# Fitting a nanobody to a GNAT acetyltransferase

This site poses two chemical problems at once: covering exposed aromatic rings, and finding partners for nearby polar side chains and backbone groups that give up water on binding. The target is a GNAT family acetyltransferase from Eubacteriales, possibly one domain of the protein, and the binder is a nanobody.

Target sequence: MVAYYLDNRKIVGYYSLLLQEDNQCELNNLSVLPDYRHNNIGTALLNDAFIRAKNMGCVKINIGIVEENKILRKWYEDNGFTHTGIKKYDFFPFTCGYMEKPLQSKF

Starting nanobody: QLQLVESGGGLVQAGGSLRLSCTASGSAFLMGWFRQGPGKEREFVASIESNGGGTYYVDSVKGRFTISRDNAKNTLYLQMNSLKSEDTAVYYCAAVENLGGDSRLHWGKGTRVTVSS

Co-folded model of the target and the binder:
């Protein structure tokens, strides 16, 4: 599943969702064109992704991050994601991190 | 299985430019380029995060190479400018697939770049 954000019929933002086992979704390819960043388009796409994942029956959204990208990690944390683990590959000069956000309507 | 197919390699004169492409059969949260020169070990070149993140480069290519991706085409690019003979290598596309609490590293078959003086 893929979603687009449009401005004057131009695609300026994008994300995809992949349904996984145990009613989980993975959010991928969330991006906004550089000239359109800092206009809350990323947050709008992320909130749309939450709604769509919930409608697909997902109880949780998963993402991967580069652990050393503290700005992006903070942004996802501010949007209700929590850090759940890491994995280091010898070939990369950085560490892969994993984050998740529950989508249950019950508090 | 996530499959990665590189293209765009070839013979280019020093100081020239070349653009590599890698098409993925599925999504990955992290994609990148590695290279292996003659008689050398495989080394990291550049990577890009899929979820609003940044780009990363080995120092030897900063200012000359630019990594980008087209999410709609599920395609990764490496624009290589000001090429040097030391850039001669087989270039491999790599992707890290998130498996919900685990991950898997995938490699392409590689594309050869030869920089002639």
């Amino acid at each position: 599943m893929v979603a687009y954000y449009l401005d004057n019929r131009k695609i300026v933002g994008y994300y995809s969702l992949l349904l996984q086992e145990d009613n989980q979704c993975e959010l991928n390819n969330l991006s906004v064109l550089p000239d359109y960043r800092h206009n809350n388009i990323g947050t709008a796409l992320l909130n749309d992704a939450f709604i769509r994942a919930k409608n697909m029956g997902c109880v949780k959204i998963n993402i991967g991050i580069v652990e050393e990208n503290k700005i992006l990690r903070k942004w996802y944390e501010d949007n209700g994601f929590t850090h759940t683990g890491i994995k280091k590959y010898d070939f990369f000069p950085f560490t892969c991190g994993y984050m998740e956000k529950p989508l249950q309507s019950k508090f | 299985q996530l499959q990665l197919v590189e293209s765009g390699g070839g013979l280019v004169q020093a100081g020239g430019s070349l653009r590599l492409s890698c098409t993925a059969s599925g999504s990955a949260f992290l994609m990148g380029w590695f290279r292996q020169g003659p008689g050398k070990e495989r080394e990291f070149v550049a990577s890009i995060e899929s979820n609003g993140g940044g780009t990363y480069y080995v120092d030897s290519v900063k200012g000359r190479f630019t990594i980008s991706r087209d999410n709609a085409k599920n395609t990764l690019y490496l624009q290589m400018n000001s090429l040097k003979s030391e850039d001669t290598a087989v270039y491999y596309c790599a992707a890290v697939e998130n498996l919900g609490g685990d991950s898997r590293l995938h490699w392409g078959k590689g594309t050869r770049v030869t920089v002639s003086s």

Every structure and effect on binding here is computed, not measured. Numbering is sequential along each chain and follows no antibody scheme. Each round mutates the template, the best design so far, which changes only when mutations are said to be kept.

## CDR1, CDR2 and their surroundings

Round 1 makes Y56K in the nanobody, replacing a tyrosine that rests against target V66 and F94. Predicted binding is essentially unchanged. The lysine only grazes target P93, so the ring's contacts seem dispensable in this setting.

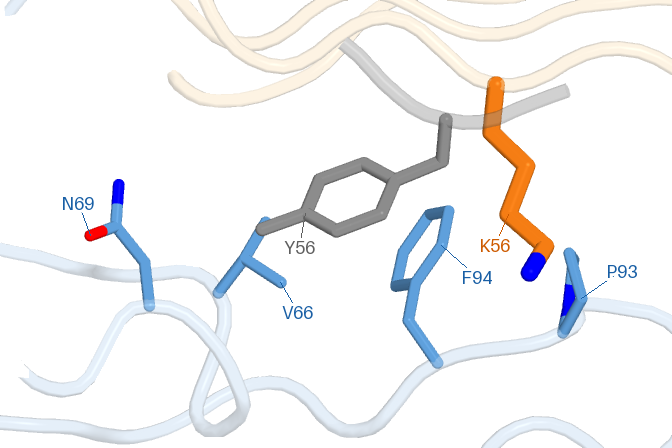
Y56K, with the old side chain gray, the new one orange, and target V66, N69, P93 and F94 blue. These views use one predicted model apiece and draw its polar contacts as dashes; the description keeps to bonds found in a majority of the models.

Round 2 pairs F29H with L105D. Binder F29 lies over target strand residues G64, I65 and C96, while binder L105, in CDR3, meets target Y89, F91 and F92. The pair is predicted to weaken binding, and the nanobody cannot be placed reliably. Both mutations make a hydrophobic contact polar, so either could be responsible.

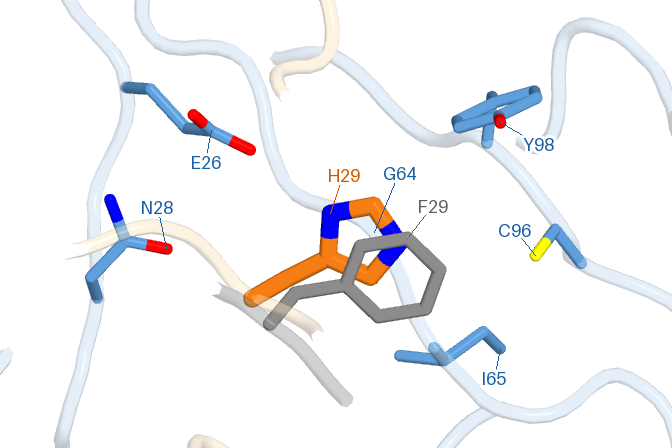
F29H beside target G64, I65 and C96.

Round 3 introduces S47D and G53D, where the serine contacts target F94 and the glycine skims target N69 and L72. Predicted binding weakens sharply, with no dependable bound structure. A carboxylate beside a phenyl ring may be costly to desolvate, or the loop may need its glycine.

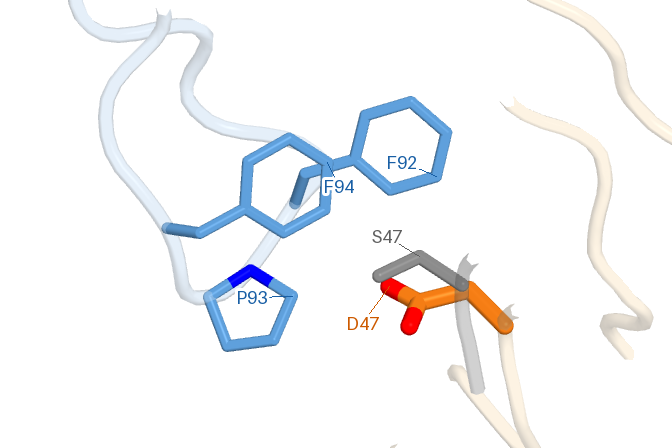
S47D near target F92, P93 and F94.

In round 4, F29S removes the ring from target G64, I65 and C96, and S50A trims a side chain touching target N29. Together they are predicted to weaken binding. The new contacts are uncertain, but serine would probably leave much of the ring's space empty.

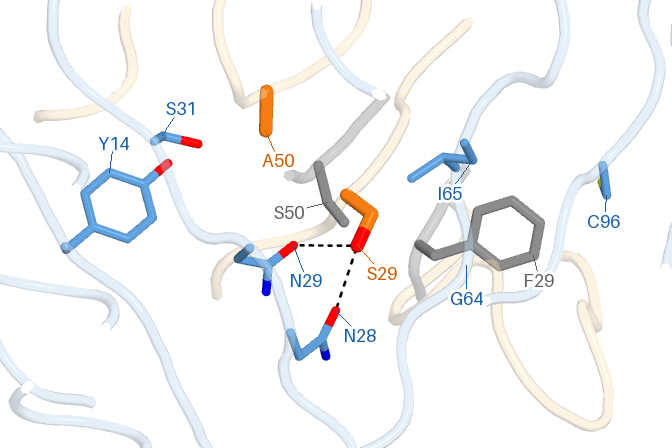
F29S and S50A with target N28, N29, G64, I65 and C96.

Round 5 combines S47I, next to target F94, with S103R, at a CDR3 serine that hydrogen-bonds to target Y89 and Y98. Computed binding holds level. The isoleucine reaches target F92 as well as F94, while the arginine lies against target Y98 and bonds to Y89 through backbone. Some packing disappears elsewhere, so gains and losses may cancel.

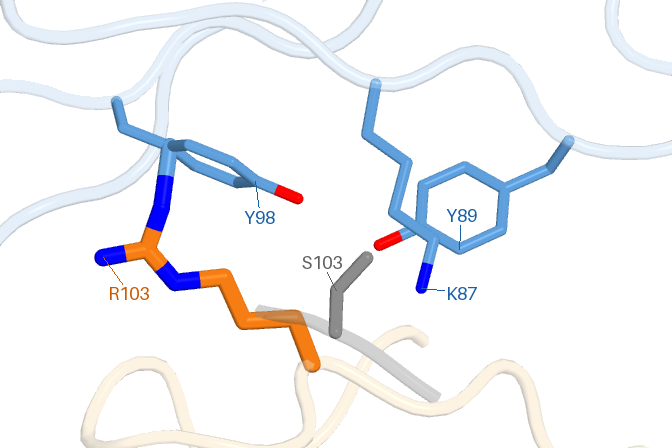
S103R among target K87, Y89 and Y98.

Round 6 tries S27K and N51P. The serine touches target N28 and hydrogen-bonds to N29, and the asparagine bonds to the backbone of target N29 and L30. Binding is predicted to weaken greatly, and no trustworthy arrangement emerges. Proline cannot replace those backbone bonds and may distort CDR2, although the lysine could contribute.

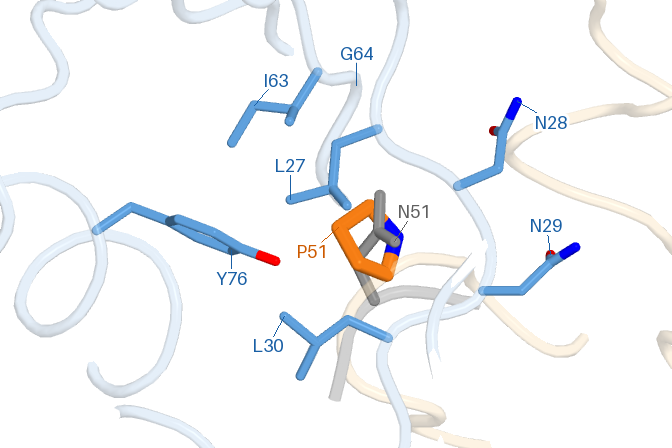
N51P alongside target L27, N28, N29 and L30.

Round 7 changes only the residue covering target G64, I65 and C96, with F29T. This is enough to weaken predicted binding and leave the docking uncertain. Glycine exposes a flat patch of target backbone, which a broad ring probably covers better than a short, branched side chain.

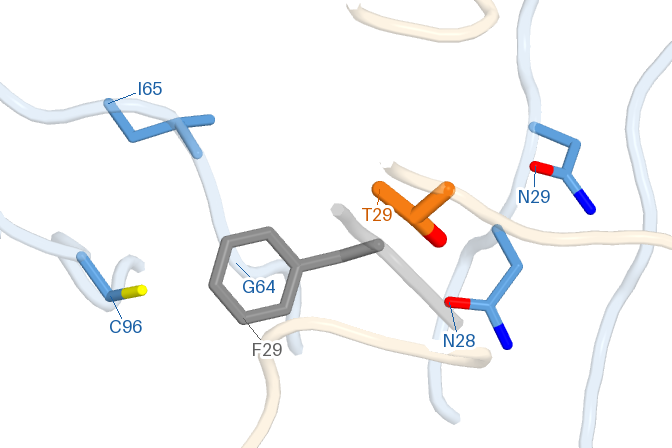
F29T facing target G64, I65 and C96.

Round 8 brings E49Y and N51D. The glutamate contacts target V66 and hydrogen-bonds to N69, while the asparagine engages the backbone of target N29 and L30. A large weakening is predicted, without a reliable geometry. Aspartate has asparagine's shape but no side-chain donor for a backbone carbonyl, which may matter, as may the tyrosine's bulk.

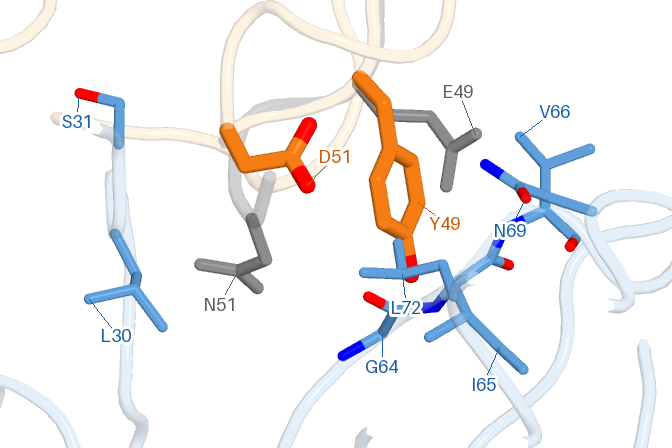
N51D and E49Y overlaid on the template's pose, with target L30, S31, V66 and N69.

## The polar strands and the aromatic loop

Round 9 alters CDR3 with N98G and D102T. The asparagine sits against target E26 and Y98, and the aspartate brushes target K87 and Y98. The prediction shows little change in binding. The glycine backbone bonds to target E26, the threonine finds no lasting partner, and binder L99 picks up target N62, perhaps offsetting the lost packing.

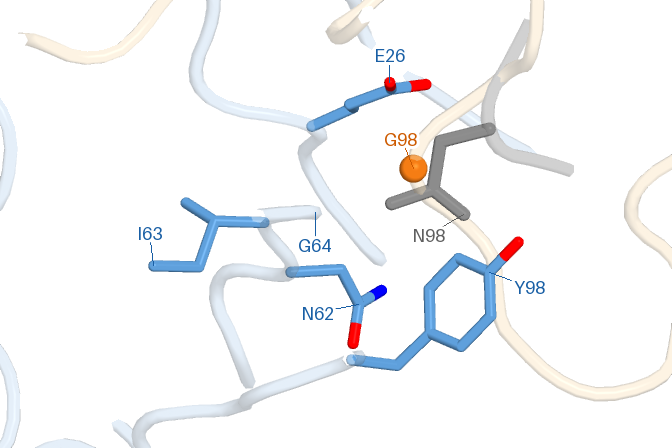
N98G with target E26, N62, I63 and Y98.

Round 10 makes S27N and R104G. The serine contacts target N28 and hydrogen-bonds to N29, whereas the arginine hardly reaches target Y89. These mutations are predicted to strengthen binding, and both are kept. The asparagine only skims target L18 and N28, and the glycine stays marginal, but binder G101 gains a backbone hydrogen bond to target Y89. CDR3 may settle differently, though other contacts are lost and neither mutation can be credited alone.

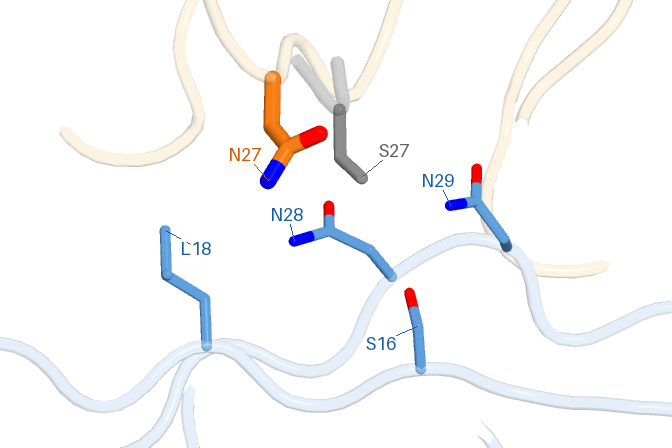
S27N near target S16, L18, N28 and N29.

Round 11 applies L105A to the new template, shortening a leucine that lies against target Y89 and F92. Modelled binding weakens. The alanine touches target F91 instead, and the bond from binder G101 to target Y89 disappears. Leucine's reach probably helps seat CDR3 on this aromatic loop.

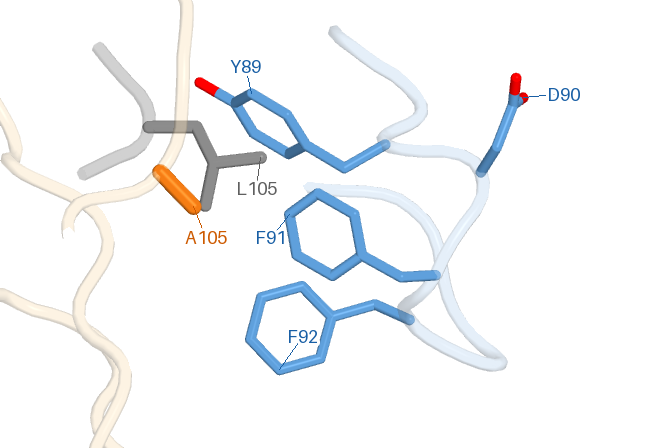
L105A beside target Y89, F91 and F92.

Round 12 couples N27L, at the fringe of target L18 and N28, with L30Y, at a leucine nestled among target V66, F92 and F94. Much weaker binding is predicted, and the complex is too uncertain to assign contacts. Tyrosine may overfill the leucine's space, but its effect is not separable from that of N27L.

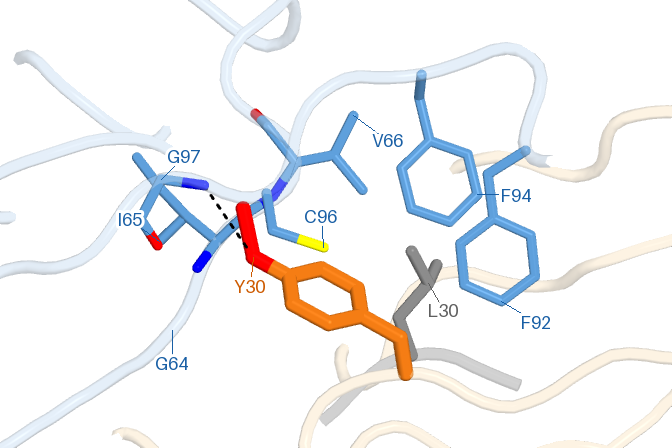
L30Y among target V66, F92, F94 and C96.

In round 13, L30I changes the same leucine, and Y56V replaces the ring against target V66 and F94. The combination is predicted to weaken binding. Isoleucine retains the leucine's partners, valine merely brushes target P93, and binder E49 loses its bond to the backbone of target V66. Since Y56K was tolerated earlier, altered branching at either position seems a likelier cause than ring loss alone.

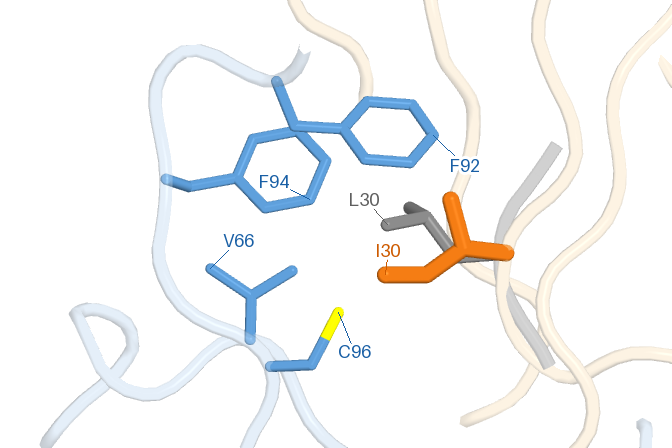
L30I with target V66, F92, F94 and C96.

## The rim beside target N69

Round 14 makes S47G and G54N, at residues that now lightly touch target F94 and N69, respectively. Expected binding stays about the same. The new glycine has no consistent contact and the asparagine remains peripheral to target N69, suggesting that neither matters much here.

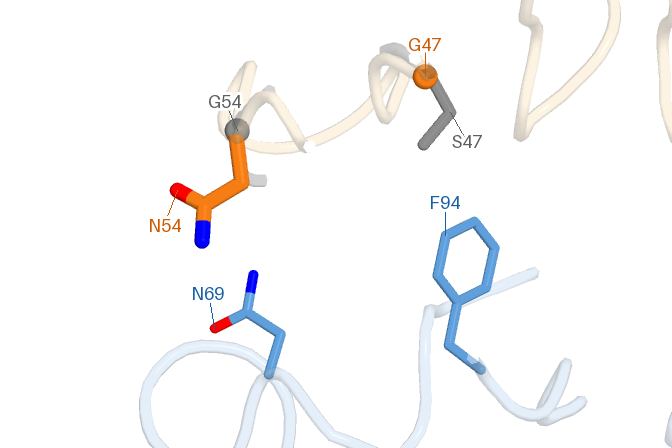
G54N and S47G with target N69 and F94.

Round 15 tests G54H alone, again at the edge of target N69. It is predicted to strengthen binding and is kept. The histidine itself makes scant contact, so direct packing does not explain the gain. Nearby hydrogen bonds rearrange, with some lost and new ones joining binder S50 to target N28 and binder N51 to the backbone of target L30. Binder N98 also gains a backbone bond to target Q20. Replacing the glycine may favor a different loop shape, although asparagine brought no such benefit alongside S47G.

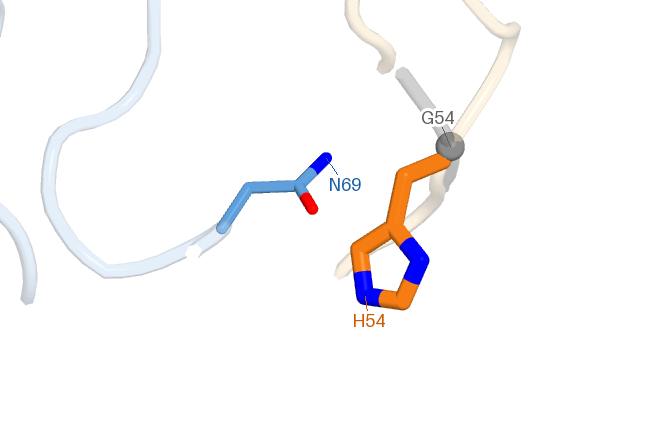
G54H next to target N69.

## CDR3 and the hydrophobic face

Round 16 combines the reversion N27S with L105A. The asparagine loosely borders target L18, N28 and N29, and the leucine contacts target Y89 and F92. Predicted binding weakens. The serine just reaches target N28, while the alanine again trades the leucine's partners for target F91. The resemblance to round 11 points toward L105A.

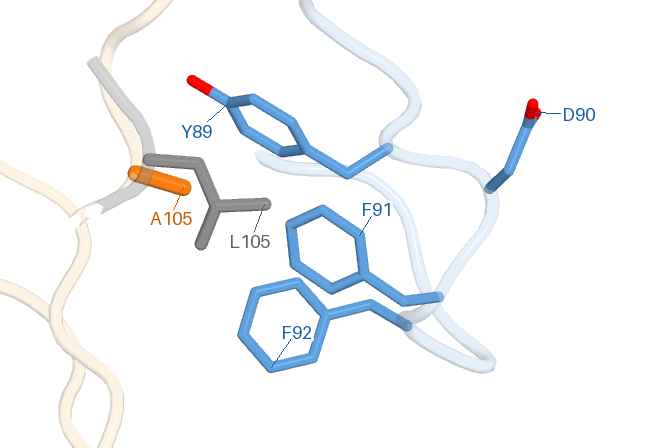
L105A against target Y89, D90, F91 and F92.

Round 17 makes Y56F, at the ring touching target V66 and F94, and V96T, at a valine against target Y89 and F92. These modest chemical changes are predicted to weaken binding severely, leaving no credible placement. Threonine may bury an unsatisfied hydroxyl among the rings, though the phenylalanine cannot be cleared of blame.

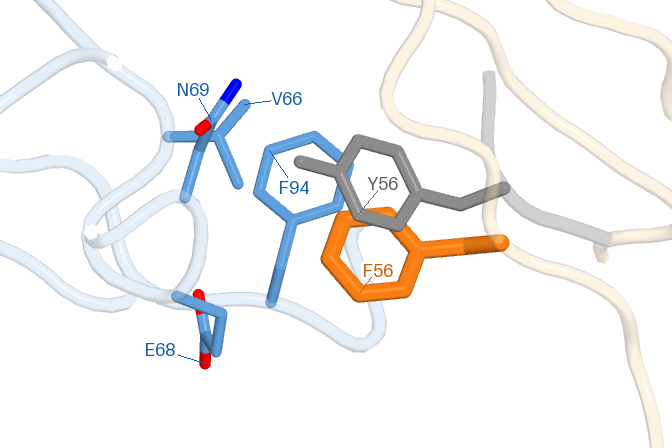
Y56F near target V66, E68, N69 and F94.

Round 18 introduces N98L and restores arginine with G104R. The asparagine contacts target Y98 and hydrogen-bonds to target Q20 and the I63 backbone, while the glycine grazes target Y89. Binding is predicted to strengthen, and both mutations are kept. The leucine retains the backbone bond to target Q20 and fits against E26, N62, I63 and Y98. The arginine's backbone bonds to target Y89, and binder D102 gains a salt bridge to target K87. Fuller packing and a better-seated CDR3 could both contribute.

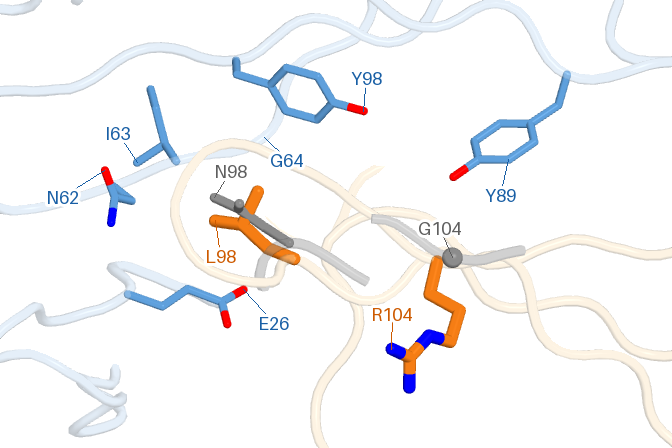
N98L and G104R with target E26, N62, I63, Y89 and Y98.

Round 19 pairs Y56F, against target V66 and F94, with L105Y, against target Y89 and F92. The result is a steep weakening of predicted binding. Phenylalanine preserves its predecessor's contacts, but the new tyrosine meets target F91 and F92, and both it and binder V96 lose target Y89. An oversized residue at binder position 105 is a plausible cause, although Y56F is never tested alone.

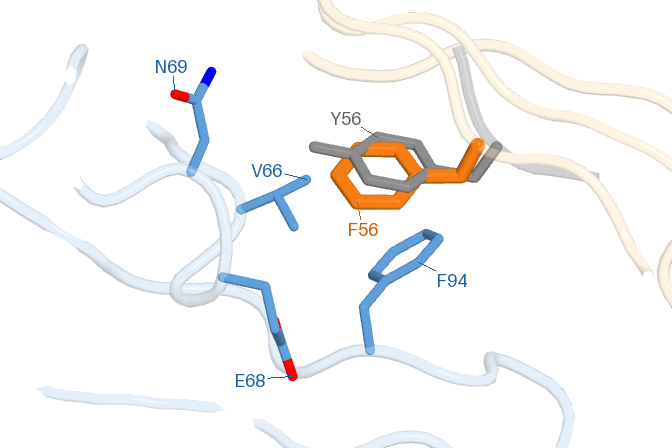
Y56F beside target V66, N69 and F94.

## The assembled interface

The best design is the template from round 18. It differs from the start by S27N, G54H and N98L, which together are predicted to strengthen binding greatly. In its confidently modelled interface, binder H54 now touches and hydrogen-bonds to target N69.

Final nanobody: QLQLVESGGGLVQAGGSLRLSCTASGNAFLMGWFRQGPGKEREFVASIESNGGHTYYVDSVKGRFTISRDNAKNTLYLQMNSLKSEDTAVYYCAAVELLGGDSRLHWGKGTRVTVSS

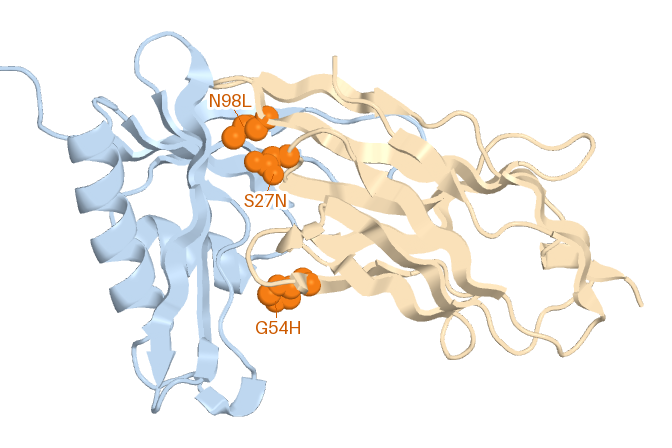
The whole final complex, with the target pale blue, the binder pale orange, and side chains that differ from the start as orange spheres.

The predictions favor a closely fitted hydrophobic center. The clearest cases are binder F29, a ring over target G64, I65 and C96, and binder L105, a medium-sized aliphatic chain against target Y89 and F92. Binder L30 and V96 also appear worth preserving, though the evidence comes from paired mutations. Framework residues F34 and F44, never mutated, complete the cover over the target's aromatic loop.

Around that center, the favored binder has an amide at position 51 to engage the target backbone and glutamate at 49 toward target V66 and N69. It also carries histidine at 54, asparagine at 27, and leucine at 98 together with arginine at 104. Binder positions 47, 56 and 103 tolerate some substitutions. The predictions argue against shrinking the central hydrophobic side chains and, less directly, against making them polar, enlarging the leucines at 30 and 105 to tyrosine, placing aspartates at 47 and 53 together, or giving up the amide at 51.